# Side-chain replacements in a minibinder for the NTF2 domain of nuclear RNA export factor 1

A site that mixes exposed hydrocarbon with polar and charged groups poses a double problem: a binder must cover the nonpolar surface while compensating the polar groups for the water they lose. The site on the NTF2 domain of rat nuclear RNA export factor 1 was of this kind, spanning strands and their neighbouring loops and helical residues.

Target sequence: LVLHFLQQYYAIYDSGDRQGLLDAYHDGACCSLSTPSNPQNPVRHNLAKYFNDSRNVKKIKDTTTRFRLLKHTRLNVVAFLNELPKTHHDVNSFVVDISAQTSTLLCFSVNGVFKEVDGKSRDSLRAFTRTFIAVPASNSGLCIVNDELFV

Starting sequence of the 64-residue minibinder: MSFRPPAKTRAAREFYAEMLENLIDDVRALIERSPDSDEGYPGDLARLLRALERLAREVRRLLQ

Predicted complex (target, then binder):
């Protein structure tokens, strides 16, 4: 279930237009992007969009600011994702950990790498950690309610 | 709910703790924006939040 979801998800994510992901997100979905205090990626790479939109709670202590930086609604989440650099993910190399599973909720983390596919840094591998919280979708798939991206 | 044991190096544990703290903040905000219900996924989010908070405390102890 999770692997099939990730294969379909990243096929759209890497397609160059992420609008097809609207169907993967719950109406009330939230998304955050953070850069870790100890960077996973070389400092000199073009990560400007990731740095400018970072919502790391170790760096931002004001709770009102943290709440505002969280992307909320499926439209705003997908619009945000479309602003991020175009990518190619190696889905076959992902390490997936299921953290919680109930009849109503699945929490799983993905550790992997991607390449940026436009701009000056286009052949550099970048590490990421992503945690999805998802609920069952009507077609026996998954519907994302929270998406935490660490790049 | 089950969570993977903390990673072996101190740097990996620090990254994991940071990730958990950010996830906890995401989940708190999600709960505020979700239907006020003990049933379905909103109730499970509250349980997940408590489990994440316990795990974060455990990881912080290991870093001290």
């Amino acid at each position: 279930l999770v692997l099939h979801f990730l294969q379909q998800y990243y096929a759209i994510y890497d397609s160059g237009d992420r609008q097809g992901l609207l169907d993967a997100y719950h109406d009330g979905a939230c998304c955050s992007l953070s850069t870790p205090s100890n960077p996973q990626n070389p400092v000199r790479h073009n990560l400007a969009k990731y740095f400018n939109d970072s919502r790391n709670v170790k760096k931002i202590k004001d709770t009102t600011t943290r709440f505002r930086l969280l992307k909320h609604t499926r439209l705003n989440v997908v619009a945000f994702l479309n602003e991020l650099p175009k990518t190619h993910h190696d889905v076959n190399s992902f390490v997936v950990d299921i953290s919680a599973q109930t009849s109503t909720l699945l929490c799983f983390s993905v550790n992997g790498v991607f390449k940026e596919v436009d701009g000056k840094s286009r052949d550099s591998l970048r590490a990421f950690t992503r945690t999805f919280i998802a609920v069952p979708a009507s077609n026996s798939g998954l519907c994302i309610v929270n998406d935490e991206l660490f790049v | 709910m089950s969570f993977r044991p903390p990673a072996k190096t101190r740097a990996a544990r620090e990254f994991y703790a940071e990730m958990l703290e950010n996830l906890i903040d995401d989940v708190r905000a999600l709960i505020e924006r979700s239907p006020d219900s003990d049933e379905g996924y909103p109730g499970d989010l509250a349980r997940l939040l408590r489990a994440l908070e316990r795990l974060a405390r455990e990881v912080r102890r290991l870093l001290q």

The binder's first helix ran from target P36 and F150 past a polar patch around S32, R55 and N146 to F67. Its second helix covered target L105, C107 and I133, and its N-terminal loop lay beside target S99. All structures and binding outcomes were computed rather than measured.

## 1. S2Y and N22L

In the S2Y/N22L variant, the binder's predicted hold on the target was far weaker than at the start. Binder S2 had paired with the backbone of target S99, while N22 had hydrogen-bonded to target N56 and the V57 backbone. Leucine cannot form such side-chain bonds, a possible cause, but the variant could not be placed reliably and neither replacement was isolated.

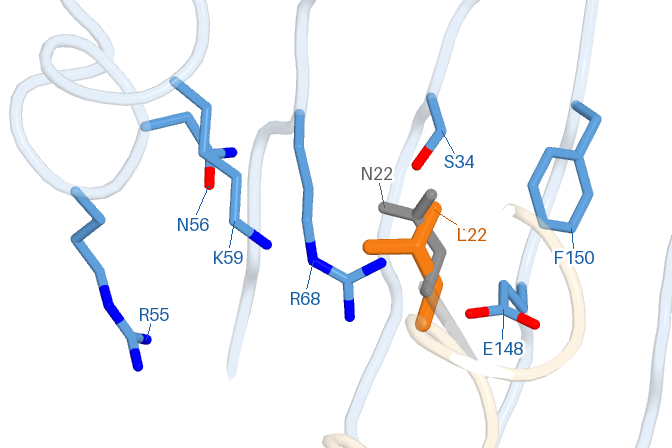
N22L is shown with target R55, N56 and F150, with the old side chain gray, the new one orange and target residues blue. The close-ups each come from a single predicted structure, whose polar contacts are dashed; some don't hold up in repeat predictions, and the text doesn't count them.

## 2. S2N, D26H, R33A and R47S

The modelled interaction between the target and the S2N/D26H/R33A/R47S variant was essentially unaffected. Binder H26 kept the hydrogen bonds to target S32 and N146, trading a salt bridge with R55 for broader packing. Binder A33 gave up target F67 and H72, N2 preserved its backbone pairing, and position 47 remained outside the interface. Gains and losses may have cancelled.

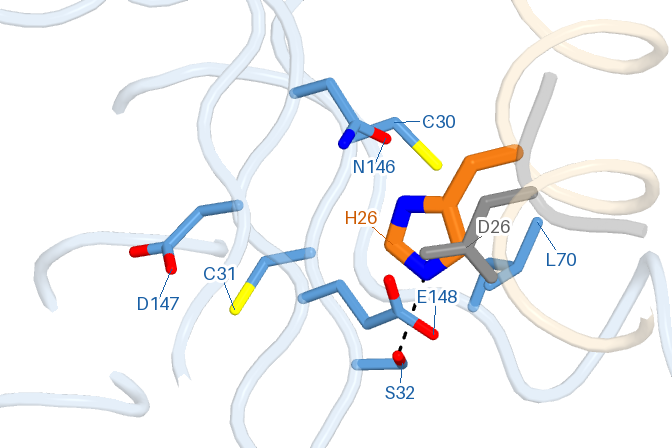
D26H is shown with target C30, S32, N146 and E148.

## 3. F3S and E18L

In terms of binding, F3S with E18L was predicted to make the binder inferior to the running best. Binder position 3 lost its packing against target S99. Binder L18 still touched target P36 and K58 but lacked the glutamate's hydrogen bonds to S37 and N56. Either loss could have been responsible.

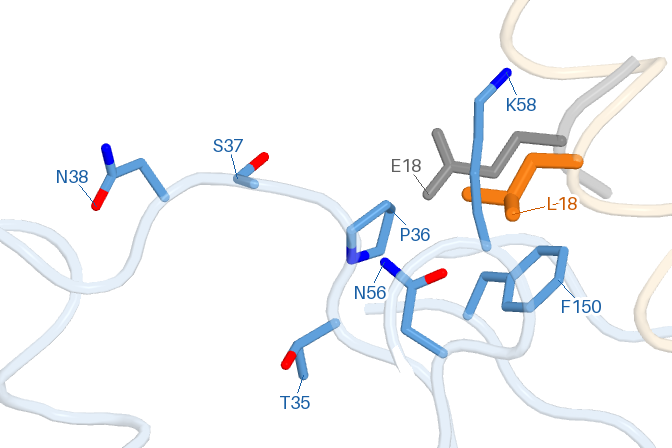
E18L is shown with target P36, S37, N56 and K58.

## 4. L23N and E32M

The binder with L23N and E32M roughly matched the running best in the prediction. Binder N23 retained its backbone hydrogen bond to target E148 but left T131, while binder M32 settled against target F67, perhaps in compensation. The starting design remained the running best.

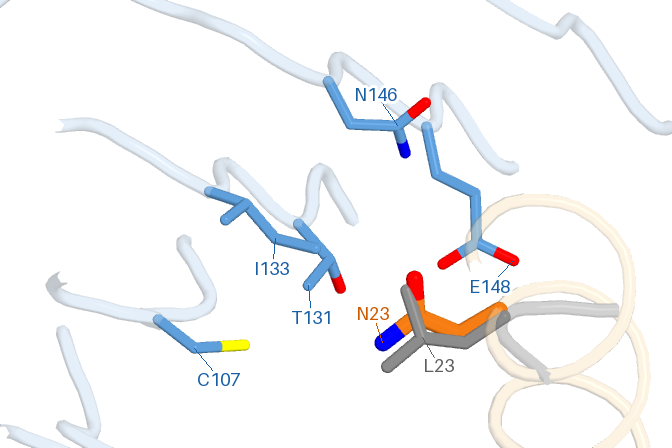
L23N is shown with target T131 and E148.

## 5. M19Q and D26Q

In the M19Q/D26Q variant, the computed hold on the target was slightly stronger, and both replacements were carried forward. Binder Q19 rested on target F150 as methionine had. Binder Q26 lost the salt bridge to target R55, kept the bonds to S32 and N146, and reached L70 and the D147 backbone. It also removed a negative charge near target E148, which plausibly helped, although its contribution was not isolated.

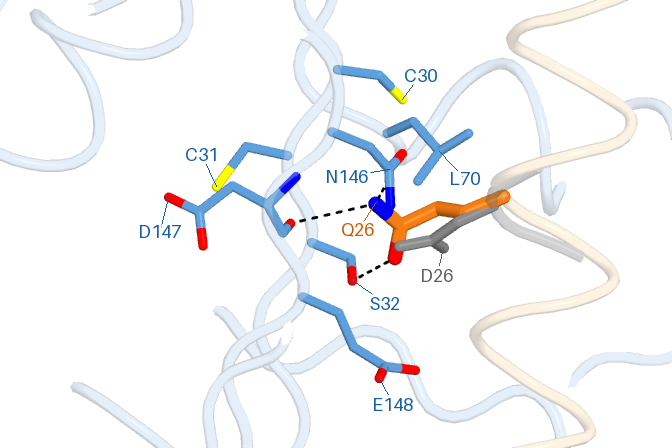
D26Q is shown with target S32, L70, N146, D147 and E148.

## 6. R4P and L30Y

The predicted interaction was largely unaffected by R4P and L30Y, and neither was kept. Proline removed the salt bridge to target D97, and binder Y30 lay against target C30 and V145, where leucine had touched V145 and N146. The salt bridge thus appeared dispensable in this combination.

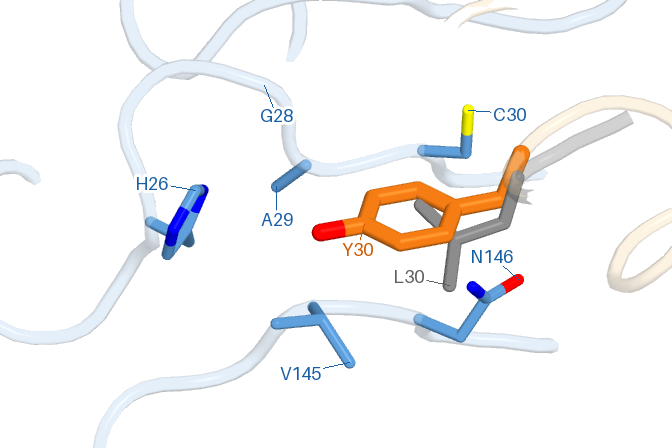
L30Y is shown with target C30, V145 and N146.

## 7. A29M and L48I

A29M with L48I made the binder inferior to the running best in modelled binding. Binder M29 extended its position's reach from target F67 to R66 and L70, whereas I48 exchanged target C107 for L105. A β-branched side chain may have fitted the strands less well, though the binder's N-terminal pairing with target S99 also disappeared.

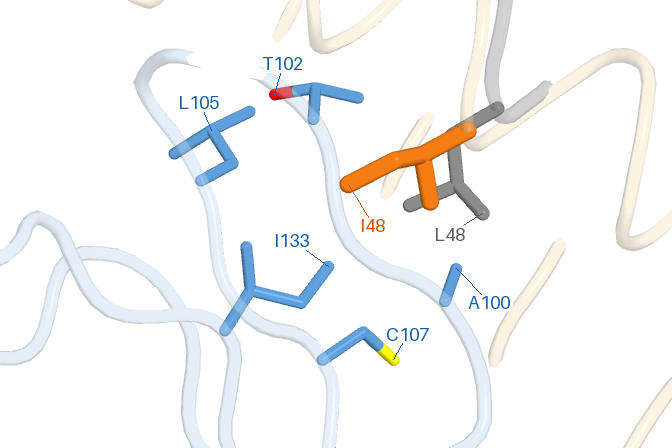
L48I is shown with target L105, C107 and I133.

## 8. S2T, R4E, L30N and E32V

The binder with S2T, R4E, L30N and E32V was predicted to underperform the running best. Binder E4 placed a negative charge beside target D97, where arginine had formed a salt bridge. That repulsion may have outweighed the new hydrogen bonds from binder N30 to target N146 and the V145 backbone. Binder T2 kept its backbone pairing, and V32 made no lasting contact.

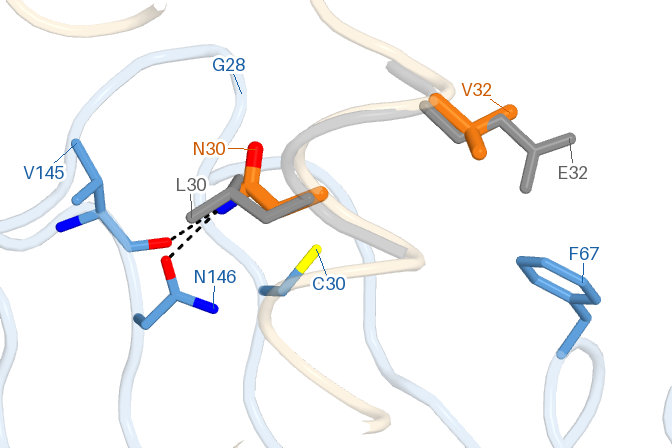
L30N and E32V are shown with target C30, F67, V145 and N146.

## 9. L30W and L48Y

In the L30W/L48Y variant, the predicted hold was weaker. Both aromatic residues kept much of the leucines' packing and added hydrogen bonds, W30 to the backbone of target G28 and V145, and Y48 to target S99. These contacts did not explain the decline, although binder E21 lost a salt bridge to target R66 elsewhere.

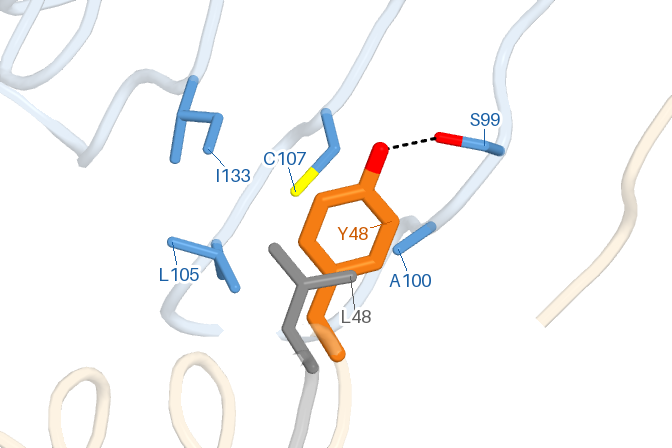
L48Y is shown with target S99, A100, C107 and I133.

## 10. L23F and A29M

The computed interaction between the target and the L23F/A29M variant benefited slightly, making it the running best. Binder F23 kept the leucine's contacts with target T131 and E148 and added C107 and I133, while M29 again spanned target R66, F67 and L70. Because A29M had also accompanied a decline in trial 7, the ring's wider coverage of nonpolar strand surface was the likelier, though unproven, cause.

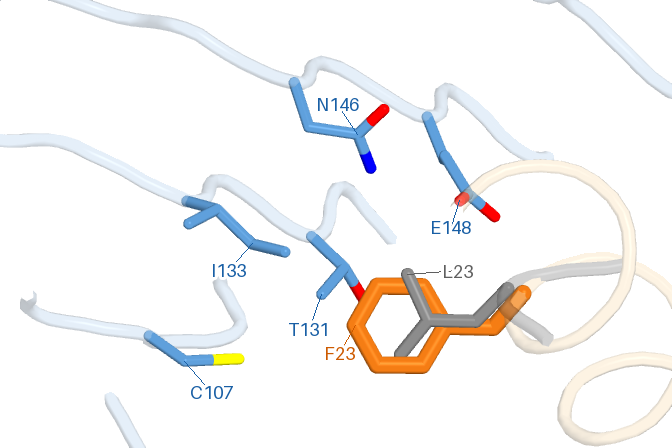
L23F is shown with target C107, T131, I133 and E148.

## 11. S2G and L30Y

S2G with L30Y was expected to leave the binder inferior to the running best. Binder G2 still paired with target S99, and Y30 retained target C30 and V145 but lost N146. Since L30Y had been tolerated in trial 6, glycine's flexibility or the changed background may have mattered.

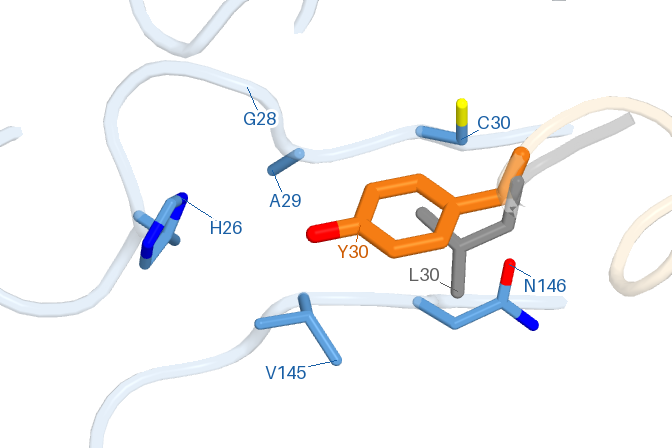
L30Y is shown with target H26, C30, V145 and N146.

## 12. S2G, P6I, L30Y and A51I

The binder with S2G, P6I, L30Y and A51I fell far below the running best in predicted binding. Neither isoleucine made steady contact, but binder G2 and F3 left target S99, with F3 moving to target V95 and N111. Binder Y30 lost target V145. Removing both serine and proline may have loosened the N-terminal loop, although no single cause could be assigned.

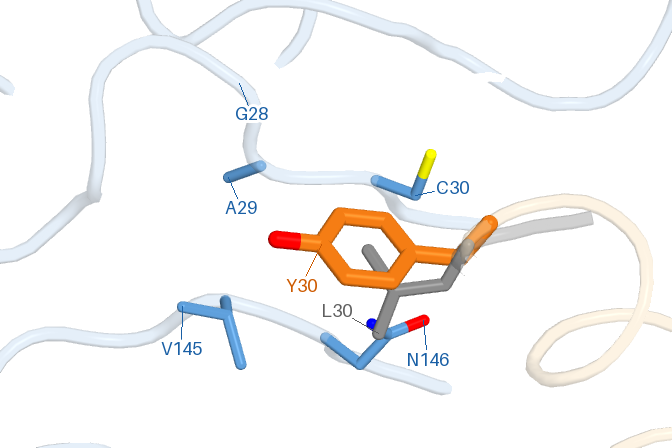
L30Y is shown with target G28, C30, V145 and N146.

## 13. D25I and M29Y

In the D25I/M29Y variant, the modelled hold was far weaker. Binder D25 had formed salt bridges with target R55 and R66, whereas isoleucine touched target R68 in a shifted pose. Binder Y29 left target R66 and F67, lying against C30 and L70. The carboxylate had probably helped to position the helix, though the bulky tyrosine could also have displaced it.

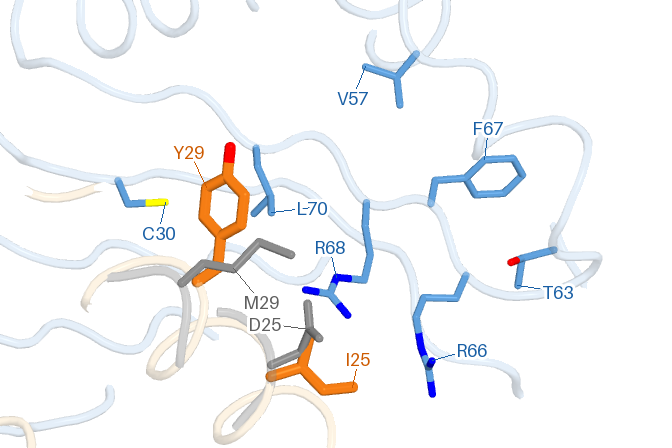
D25I and M29Y are shown with target R66, F67, R68 and L70.

## 14. M29E and Q64A

The predicted interaction with the M29E/Q64A variant was about the same, and the running best stood. Binder E29 retained only target L70, and position 64 had no steady contact before or after. Methionine's packing against target R66 and F67 therefore seemed to contribute little.

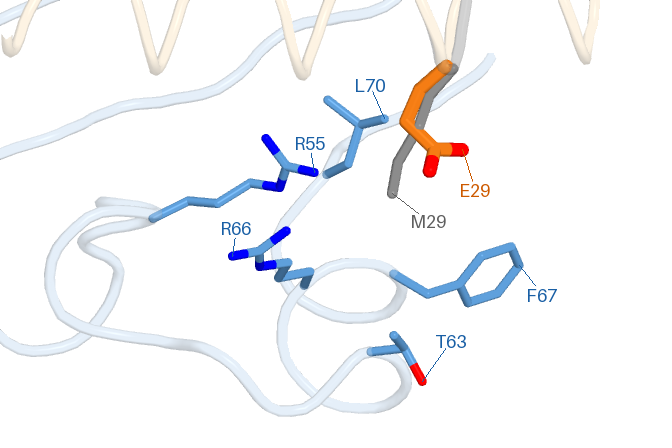
M29E is shown with target R66, F67 and L70.

## 15. Q26H and V27L

In computed binding, Q26H with V27L made the binder inferior to the running best. Binder H26 packed broadly and bonded to target S32 and N146, but lacked glutamine's bond to the D147 backbone. Binder L27 only grazed target I133. The missing bond offered an explanation consistent with trial 2, where histidine replaced an aspartate that also lacked it.

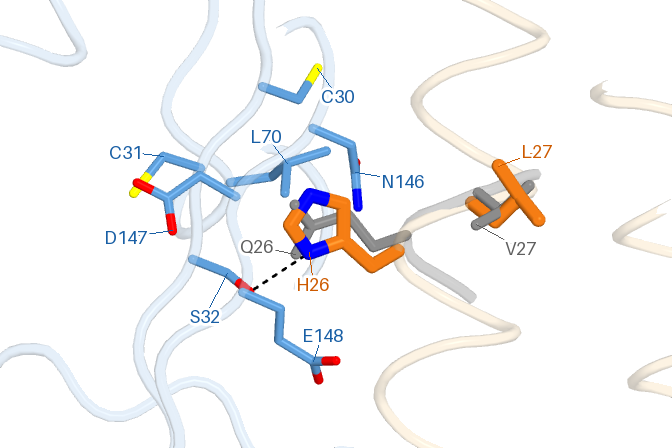
Q26H and V27L are shown with target S32, N146 and D147.

## 16. S2G, F15L, R33I and L52H

The binder with S2G, F15L, R33I and L52H was predicted to outbind the running best, and all four replacements were kept. Binder I33 stayed against target F67 and H72 without arginine's hydrogen bond, and L15 retained target P36. Binder G2 lost its pairing with target S99 and, like H52, only brushed that residue. A compact nonpolar side chain may have suited the two target rings, but the contacts did not clearly explain the gain.

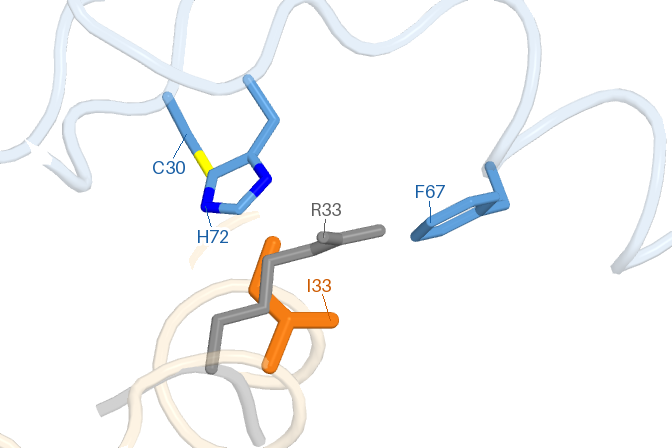
R33I is shown with target C30, F67 and H72.

## The resulting design and the preferences of the site

The design from trial 16 was the best overall, carrying S2G, F15L, M19Q, L23F, D26Q, A29M, R33I and L52H. Its predicted binding was far better than that of the starting design, and its interface was modelled with moderate confidence.

Final sequence: MGFRPPAKTRAARELYAEQLENFIDQVRMLIEISPDSDEGYPGDLARLLRAHERLAREVRRLLQ

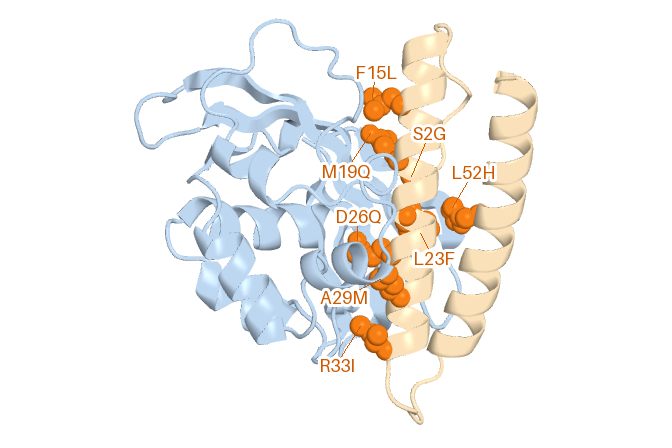
The final complex is shown with the target pale blue, the binder pale orange and side chains that differ from the start as orange spheres.

The predictions favored a first helix that met the target's polar groups with matching partners. Binder E18 and N22 hydrogen-bonded to target loops, D25 paired with target R55 and R66, and a neutral Q26 linked target S32, N146 and the D147 backbone. Around these, the favored side chains were nonpolar: phenylalanine at binder position 23, leucine at 30 and 48, and isoleucine at 33. Binder Y41, D44 and L45 also lay in the interface but were never varied, while position 29 tolerated either methionine or glutamate.

The predictions disfavored variants with hydrocarbon side chains at binder positions 18, 22 or 25, an acid at position 4 beside target D97, or isoleucine or tyrosine at 48, and no variant with an aromatic residue at 30 improved. Because replacements were always tested in combination, these preferences remained inferences. Together they pointed to preserving the polar anchors and extending nonpolar coverage only where the shape allowed.